# Changing a nanobody against YoeB

The target is the bacterial endoribonuclease YoeB.

Target sequence: MRLVFEDQGWEDYTSWLKNDRKMLARINRLIEDVKRDPFTGIGKPEPLKYHLPGVWSRRIDDEHRLVYLVTDKEVVILAARYHY

Starting nanobody, numbered sequentially along the chain: EVQLVESGGGLVQPGGSLRLSCAASGFTFRNYFMSWVRQAPGKGLEWVATIYMDGSVKYYVDSVKGRFTISRDNAKKSLYLQMNSLRAEDTAVYYCARVGLNISSDGVEPYIDHRGQGTLVTVSS

Here is the predicted structure of the unmutated complex.
Amino acid sequence: MRLVFEDQGWEDYTSWLKNDRKMLARINRLIEDVKRDPFTGIGKPEPLKYHLPGVWSRRIDDEHRLVYLVTDKEVVILAARYHY
Amino acid sequence: EVQLVESGGGLVQPGGSLRLSCAASGFTFRNYFMSWVRQAPGKGLEWVATIYMDGSVKYYVDSVKGRFTISRDNAKKSLYLQMNSLRAEDTAVYYCARVGLNISSDGVEPYIDHRGQGTLVTVSS
């Protein structure tokens, strides 16, 4: 499957380069596992309910999540940190 | 600076049709999930339909399936709702909504981060 970053996902991802290389390494492991199997694996993958089918999240750590959309051909990274 | 402006509401008989439009400005429209939500008199907000950034349609509330069609035109920064076979229960103020994601230790929840002033749809004999 192709990997695509939406603007927020790319902004989140690149922010870790400056701030926390261990976090970036964790996110990279999660992304590789999502590409292998979007629905099972590390980080306790779970779907969002209602309104946004096909959107999933995995835990990066206790605070942050990787949020991604799964399509027939692509995994689209929507976010890679907390946002509230 | 974020602006969402709805139009196309009005009075229509049961079984009739209306097309709602929403003009968006002040943000990169193509980057957002967009929804129509509605509020019937004396009731809370109900999510009607959601359309994804690429124009794929992922959600309709059960009561409108087969009757309503959400669409978007990213080049025109516009969101649409085609409403057919209207019923009295569809009477509500309809809002164009930009969908945000609340991402926390508790999970991920969609929410309405911005909506317009609304357009009134009245379905009555």
């Amino acid at each position: 499957m192709r990997l695509v970053f939406e603007d927020q996902g790319w902004e989140d991802y690149t922010s870790w380069l400056k701030n926390d290389r261990k976090m970036l390494a964790r996110i990279n492991r999660l992304i590789e596992d999502v590409k292998r199997d979007p629905f099972t694996g590390i980080g306790k993958p779970e779907p969002l309910k209602y309104h946004l089918p096909g959107v999933w999240s995995r835990r990066i750590d206790d605070e942050h999540r990787l949020v991604y959309l799964v399509t027939d051909k692509e995994v689209v990274i929507l976010a890679a940190r907390y946002h509230y | 600076e974020v602006q969402l402006v709805e139009s196309g509401g009005g009075l229509v008989q049961p079984g009739g049709s209306l097309r709602l439009s929403c003009a968006a400005s002040g943000f990169t429209f193509r980057n957002y999930f967009m929804s129509w939500v509605r509020q019937a008199p004396g009731k809370g907000l109900e999510w009607v339909a959601t359309i994804y950034m690429d124009g794929s349609v992922k959600y309709y509330v059960d009561s409108v399936k087969g009757r309503f069609t959400i669409s978007r035109d990213n080049a025109k920064k516009s969101l649409y709702l085609q409403m057919n076979s209207l019923r009295a229960e569809d009477t509500a103020v309809y809002y164009c909504a930009r969908v945000g994601l609340n991402i926390s230790s508790d999970g991920v929840e969609p929410y309405i981060d911005h909506r317009g002033q609304g357009t009134l749809v009245t379905v009555s004999s």

Every structure and effect described here is a computed prediction, and none comes from a binding experiment.

## Leucine in place of Ile103

Q: What does leucine in place of Ile103, in the binder's CDR3 loop, do to the starting template?

A: It is expected to reduce affinity greatly. Isoleucine rests against target Arg65, Val67, Tyr82 and His83, with a backbone-to-backbone hydrogen bond to His83. Leucine keeps only Arg65 and Tyr82, suggesting that shape matters here as well as hydrophobicity.

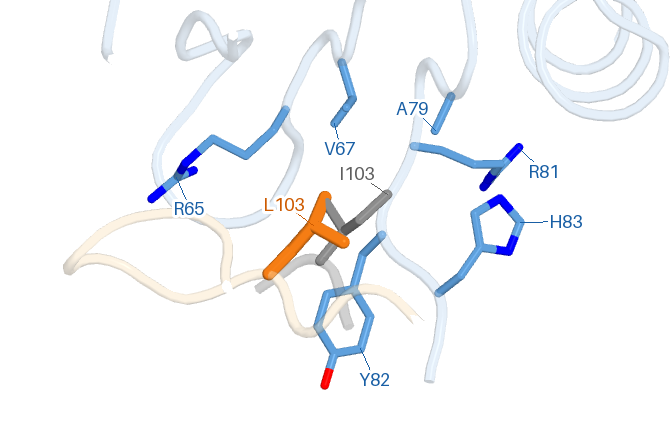
Leucine (orange) in place of Ile103 (gray), with target Arg65, Val67, Tyr82 and His83 in blue. Each close-up shows one of several predicted models, with close polar atoms joined by dashes; the text follows the consensus of the predictions, so the two can differ.

## Isoleucine in place of Phe33, phenylalanine in place of Pro110

Q: How does a candidate fare with isoleucine at CDR1 position 33 and phenylalanine at CDR3 position 110?

A: Predicted affinity falls sharply. In the template, Phe33 meets target Leu52 and Leu78, while Pro110 meets target His51 and Leu52. The candidate cannot be placed reliably on YoeB, so its contacts offer no explanation.

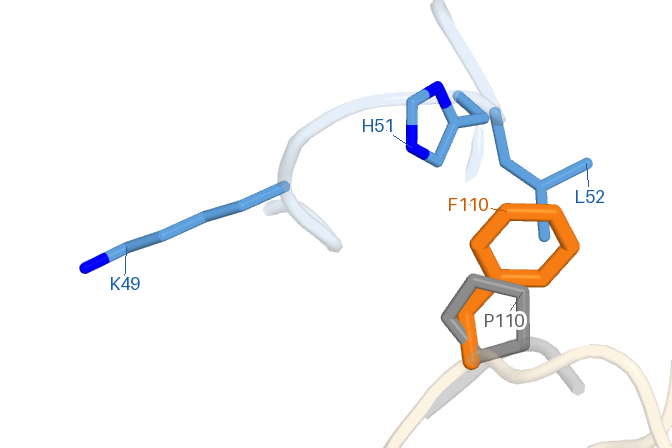
Phenylalanine in place of Pro110, with target Lys49, His51 and Leu52.

## Serine in place of Leu101

Q: What follows from serine in place of Leu101 in CDR3?

A: A large reduction in affinity is expected. Leucine only grazes target Leu48, Leu52, Val67, Leu78 and His83, yet serine leaves the binding arrangement uncertain. Leucine may support the loop or cover this mostly hydrophobic surface.

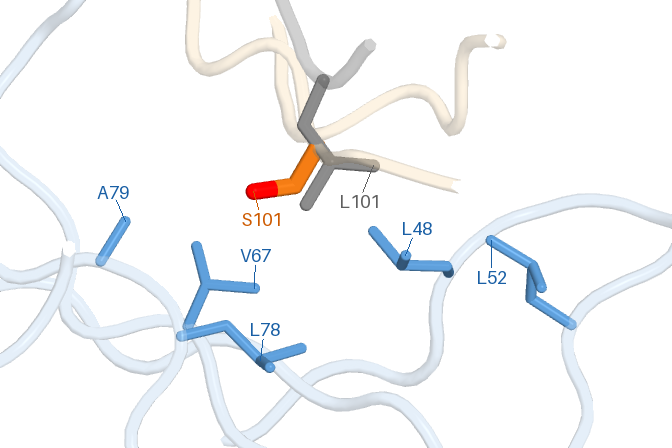
Serine in place of Leu101, with target Leu48, Leu52, Val67 and Leu78.

## Serine in place of Asn31, aspartate in place of Ser104

Q: What if CDR1 takes serine at 31 and CDR3 takes aspartate at 104?

A: The pair is expected to enhance affinity, and this candidate becomes the template. Ser31 hydrogen-bonds to target Glu6, where asparagine engaged Asp7. Asp104 keeps serine's contact with target Tyr84 and its backbone bond to Arg65. Binder Leu101 gains target Leu78, while binder Tyr59 leaves His51. Neither change can be credited alone.

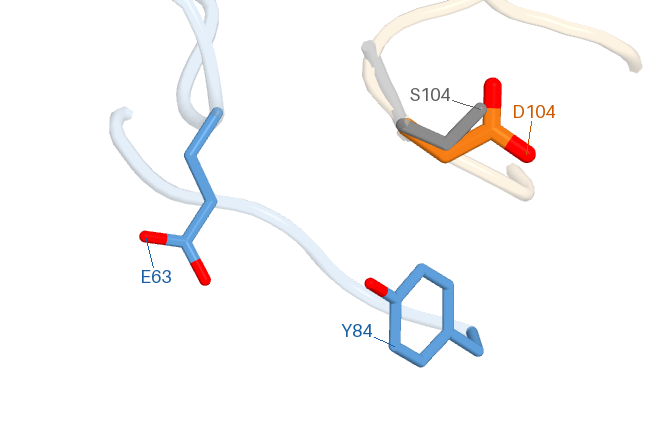
Aspartate in place of Ser104, with target Glu63 and Tyr84.

## Tryptophan in place of Glu109

Q: Does tryptophan in place of Glu109 in CDR3 make a difference?

A: Expected affinity is about the same, so the template stays. Both side chains lie against target Tyr50. A new backbone hydrogen bond from binder Asp106 to target Lys49 brings no evident benefit.

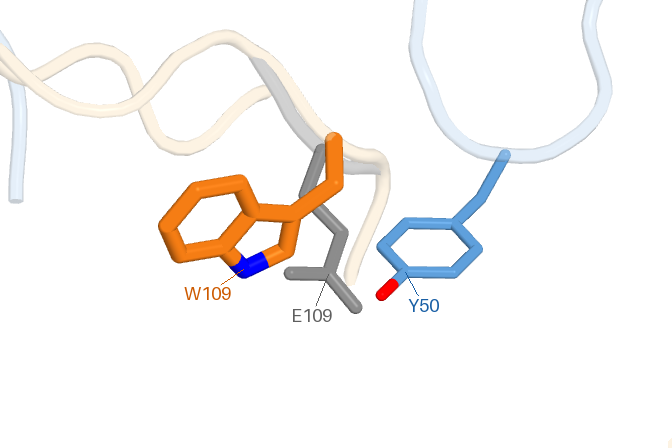
Tryptophan in place of Glu109, with target Tyr50.

## Alanine in place of Pro110

Q: How does alanine in place of Pro110 in CDR3 fare?

A: It is expected to enhance affinity and is carried forward. Proline touches target His51 and Leu52. Alanine keeps only Leu52, which binder Val99 now also reaches. A smaller residue may let the loop settle around that leucine.

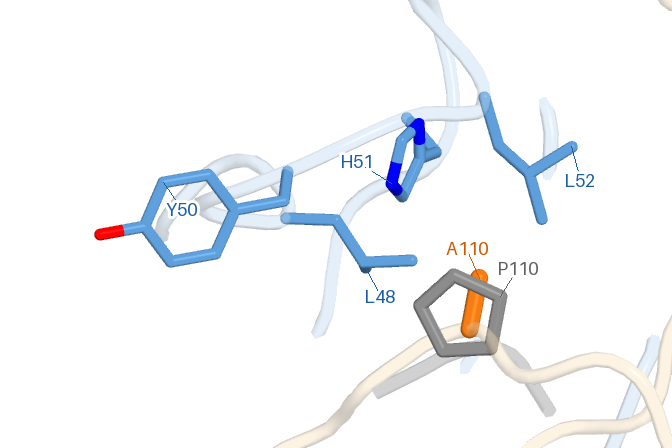
Alanine in place of Pro110, with target His51 and Leu52.

## Glutamate in place of Asp104, threonine in place of Ser105

Q: What happens with glutamate at 104 and threonine at 105, both in CDR3?

A: Together they are expected to reduce affinity greatly. Glu104 stays against target Tyr84, but the backbone bond to target Arg65 passes to position 105, previously in only faint contact. Binder Tyr52 also loses its hydrogen bond to the target's Leu52 backbone. The added bulk may disturb the fit.

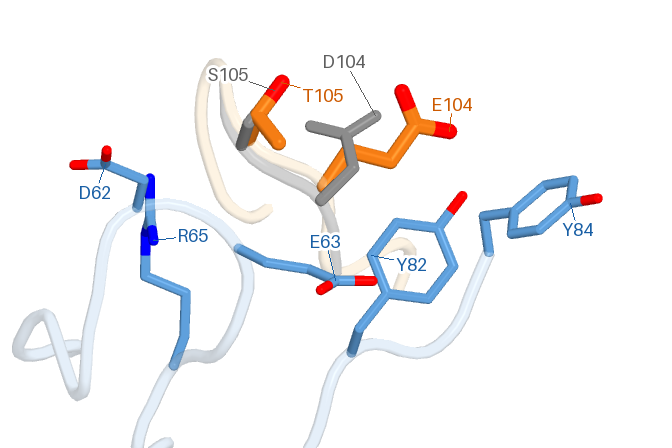
Glutamate in place of Asp104 and threonine in place of Ser105, with target Glu63, Arg65 and Tyr84.

## Proline in place of Val57, serine in place of Asp104

Q: What comes of proline at CDR2 position 57 with serine at 104?

A: Lower affinity is predicted. Neither valine nor proline at 57 touches YoeB consistently. Ser104 keeps the backbone bond to target Arg65 but loses Tyr84, and binder Val99 leaves target Leu52. Either change could be responsible.

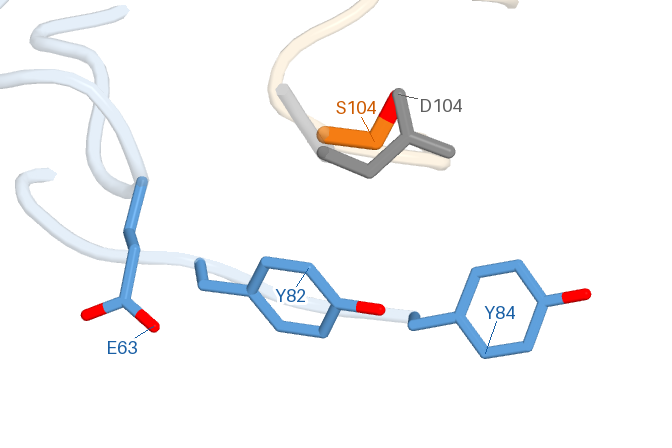
Serine in place of Asp104, with target Glu63, Tyr82 and Tyr84.

## Asparagine in place of Ser31, glycine in place of Asp104

Q: How does the binder respond to asparagine at 31 and glycine at 104?

A: These changes are expected to reduce affinity. Asn31 hydrogen-bonds to target Asp7, as serine does in this comparison, and also leans against it. Gly104 keeps the backbone bond to target Arg65 but has no side chain for Tyr84. That loss may contribute, as may binder Val99 parting from target Leu52.

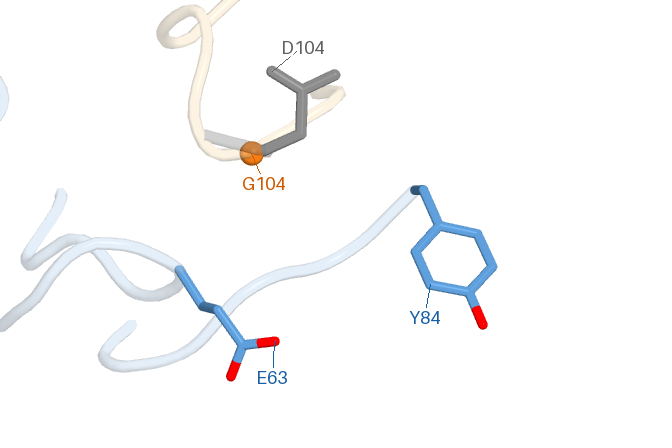
Glycine in place of Asp104, with target Glu63 and Tyr84.

## Proline in place of Leu101, valine in place of Ile103

Q: What if CDR3 carries proline at 101 and valine at 103?

A: Expected affinity drops steeply. The binder shifts: position 101 moves from target Leu78 to His83, while position 103 gives up target Arg65, Tyr82 and His83, backbone bond included, and sits against Leu48 and Val67. Binder Asn102 takes over Tyr82 and His83, but binder Asp104 and Val108 lose packing. The loop seems to fit less well this way.

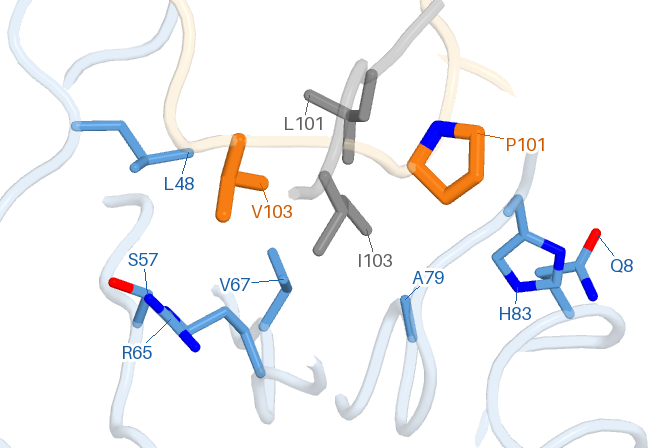
Proline in place of Leu101 and valine in place of Ile103, with target Leu48, Val67 and His83.

## Isoleucine in place of Ala110

Q: What is the effect of isoleucine in place of the binder's Ala110?

A: It is expected to reduce affinity greatly. Isoleucine reaches target His51 as well as Leu52, but binder Val99 loses Leu52, and binder Tyr59 moves from target Pro53 to His51. Alongside the proline and phenylalanine results, this suggests that room is limited.

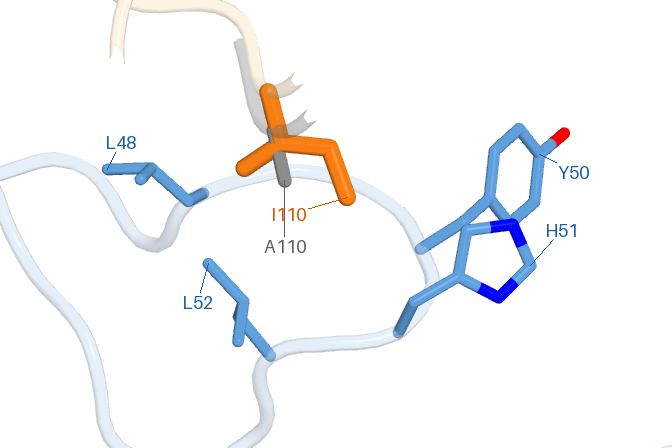
Isoleucine in place of Ala110, with target His51 and Leu52.

## Glutamate in place of Gly55, threonine in place of Val57

Q: What do glutamate at 55 and threonine at 57 do in CDR2?

A: Enhanced affinity is expected, and both enter the template. Neither position holds a lasting contact with YoeB before or after, so contacts do not explain the gain.

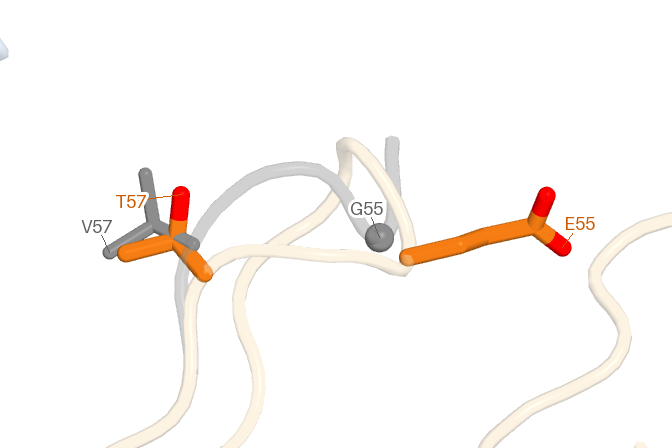
Glutamate in place of Gly55 and threonine in place of Val57, with no target residue near enough to draw.

## Valine in place of Phe33, isoleucine in place of Tyr59

Q: How does valine at CDR1 position 33 fare with isoleucine at CDR2 position 59?

A: Predicted affinity is far lower. Phe33 spans target Leu52, Val55, Leu69 and Leu78, whereas valine merely brushes Leu52. Ile59 retains tyrosine's contact with target Pro53. Position 33 is the likelier cause, though this pair cannot isolate it.

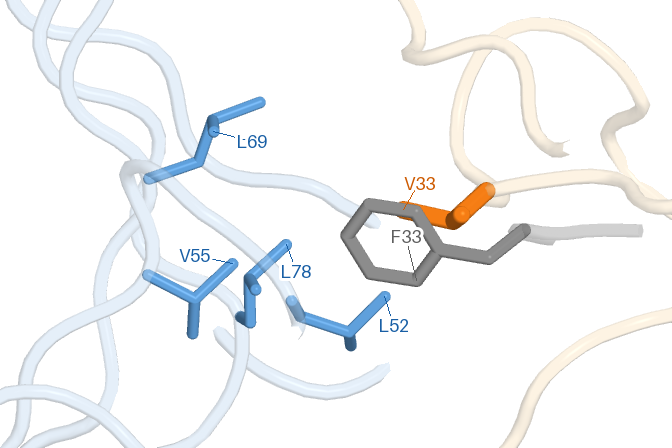
Valine in place of Phe33, with target Leu52, Val55, Leu69 and Leu78.

## Glycine in place of Phe33

Q: And glycine in place of the binder's Phe33, alone?

A: This is expected to reduce affinity severely. Glycine makes no persistent contact, binder Ser31 loses target Glu6, and binder Leu101 loses target Leu78. New contacts from binder Trp47, Tyr52 and Met53 do not compensate. The target's hydrophobic patch appears to need a large side chain.

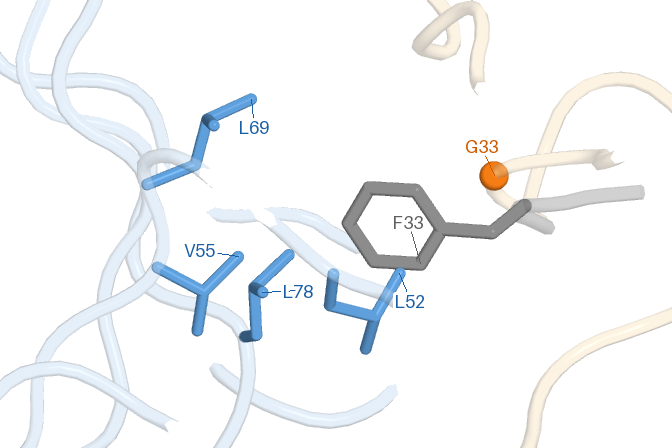
Glycine in place of Phe33, with target Leu52, Val55, Leu69 and Leu78.

## Asparagine in place of Ser31, valine in place of Ile103

Q: What happens when the binder has asparagine at 31 and valine at 103?

A: A large loss of affinity is predicted. Asn31 touches target Glu6 but moves the hydrogen bond from there to Asp7. Val103 keeps all of isoleucine's partners and its backbone bond. The contacts explain little, although the shorter valine may fill the site less completely.

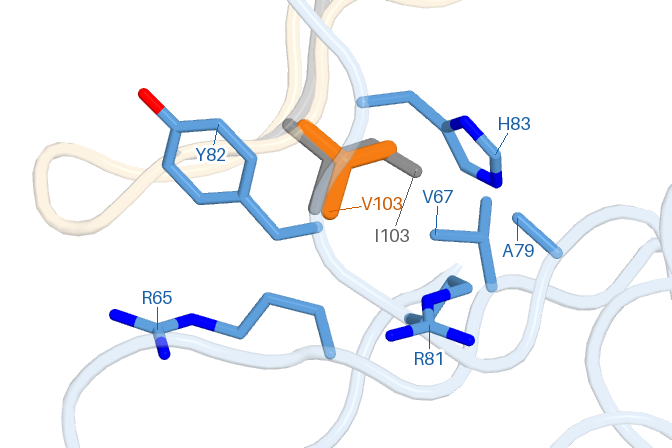
Valine in place of Ile103, with target Arg65, Val67, Tyr82 and His83.

## Isoleucine in place of Thr57, serine in place of Asp104

Q: What follows from isoleucine at 57 and serine at 104 in the binder?

A: Affinity is expected to stay about level, and the template is kept. Ile57 just reaches target Thr71. Ser104 holds target Tyr84 as aspartate does and adds a backbone bond to Arg65, while binder Ser105 gains one to target Arg59. Aspartate thus seems dispensable in this setting.

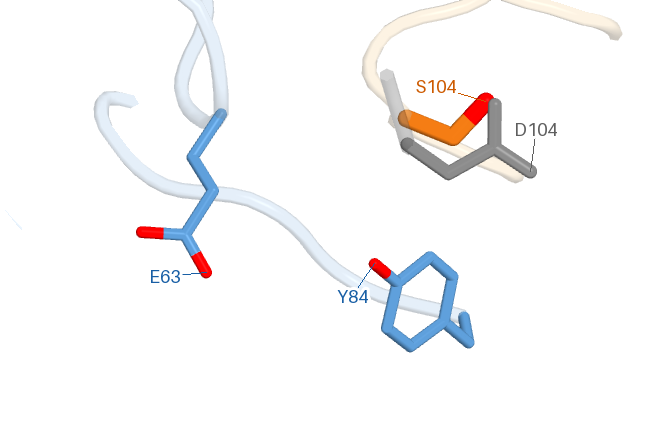
Serine in place of Asp104, with target Glu63 and Tyr84.

## What YoeB wants from a binder

The best design has serine in place of Asn31, glutamate in place of Gly55, threonine in place of Val57, aspartate in place of Ser104 and alanine in place of Pro110. Together these are expected to enhance affinity greatly over the start, and the interface is modelled with confidence.

Final sequence: EVQLVESGGGLVQPGGSLRLSCAASGFTFRSYFMSWVRQAPGKGLEWVATIYMDESTKYYVDSVKGRFTISRDNAKKSLYLQMNSLRAEDTAVYYCARVGLNIDSDGVEAYIDHRGQGTLVTVSS

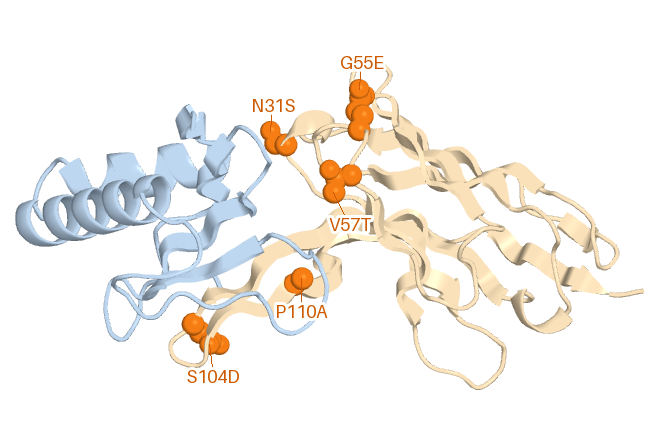
The final complex, with YoeB pale blue, the binder pale orange and its changed side chains as orange spheres.

The predictions favor hydrophobic anchors of the proper shape. The binder's aromatic Phe33 covers target Leu52, Val55, Leu69 and Leu78, while its Ile103 fits among target Arg65, Val67, Tyr82 and His83 and pairs with the His83 backbone. Binder Tyr52, Leu101 and Val108 add packing around them.

They also favor a small residue at binder position 110, beside target Leu52, and a short polar side chain at 104 that stays against target Tyr84. Binder Ser31, near target Glu6 and Asp7, and the polar Glu55 and Thr57 are favored only as parts of paired changes.

The changes to avoid, on these predictions, are shrinking Phe33, reshaping Ile103, putting serine at 101 and adding bulk at 110.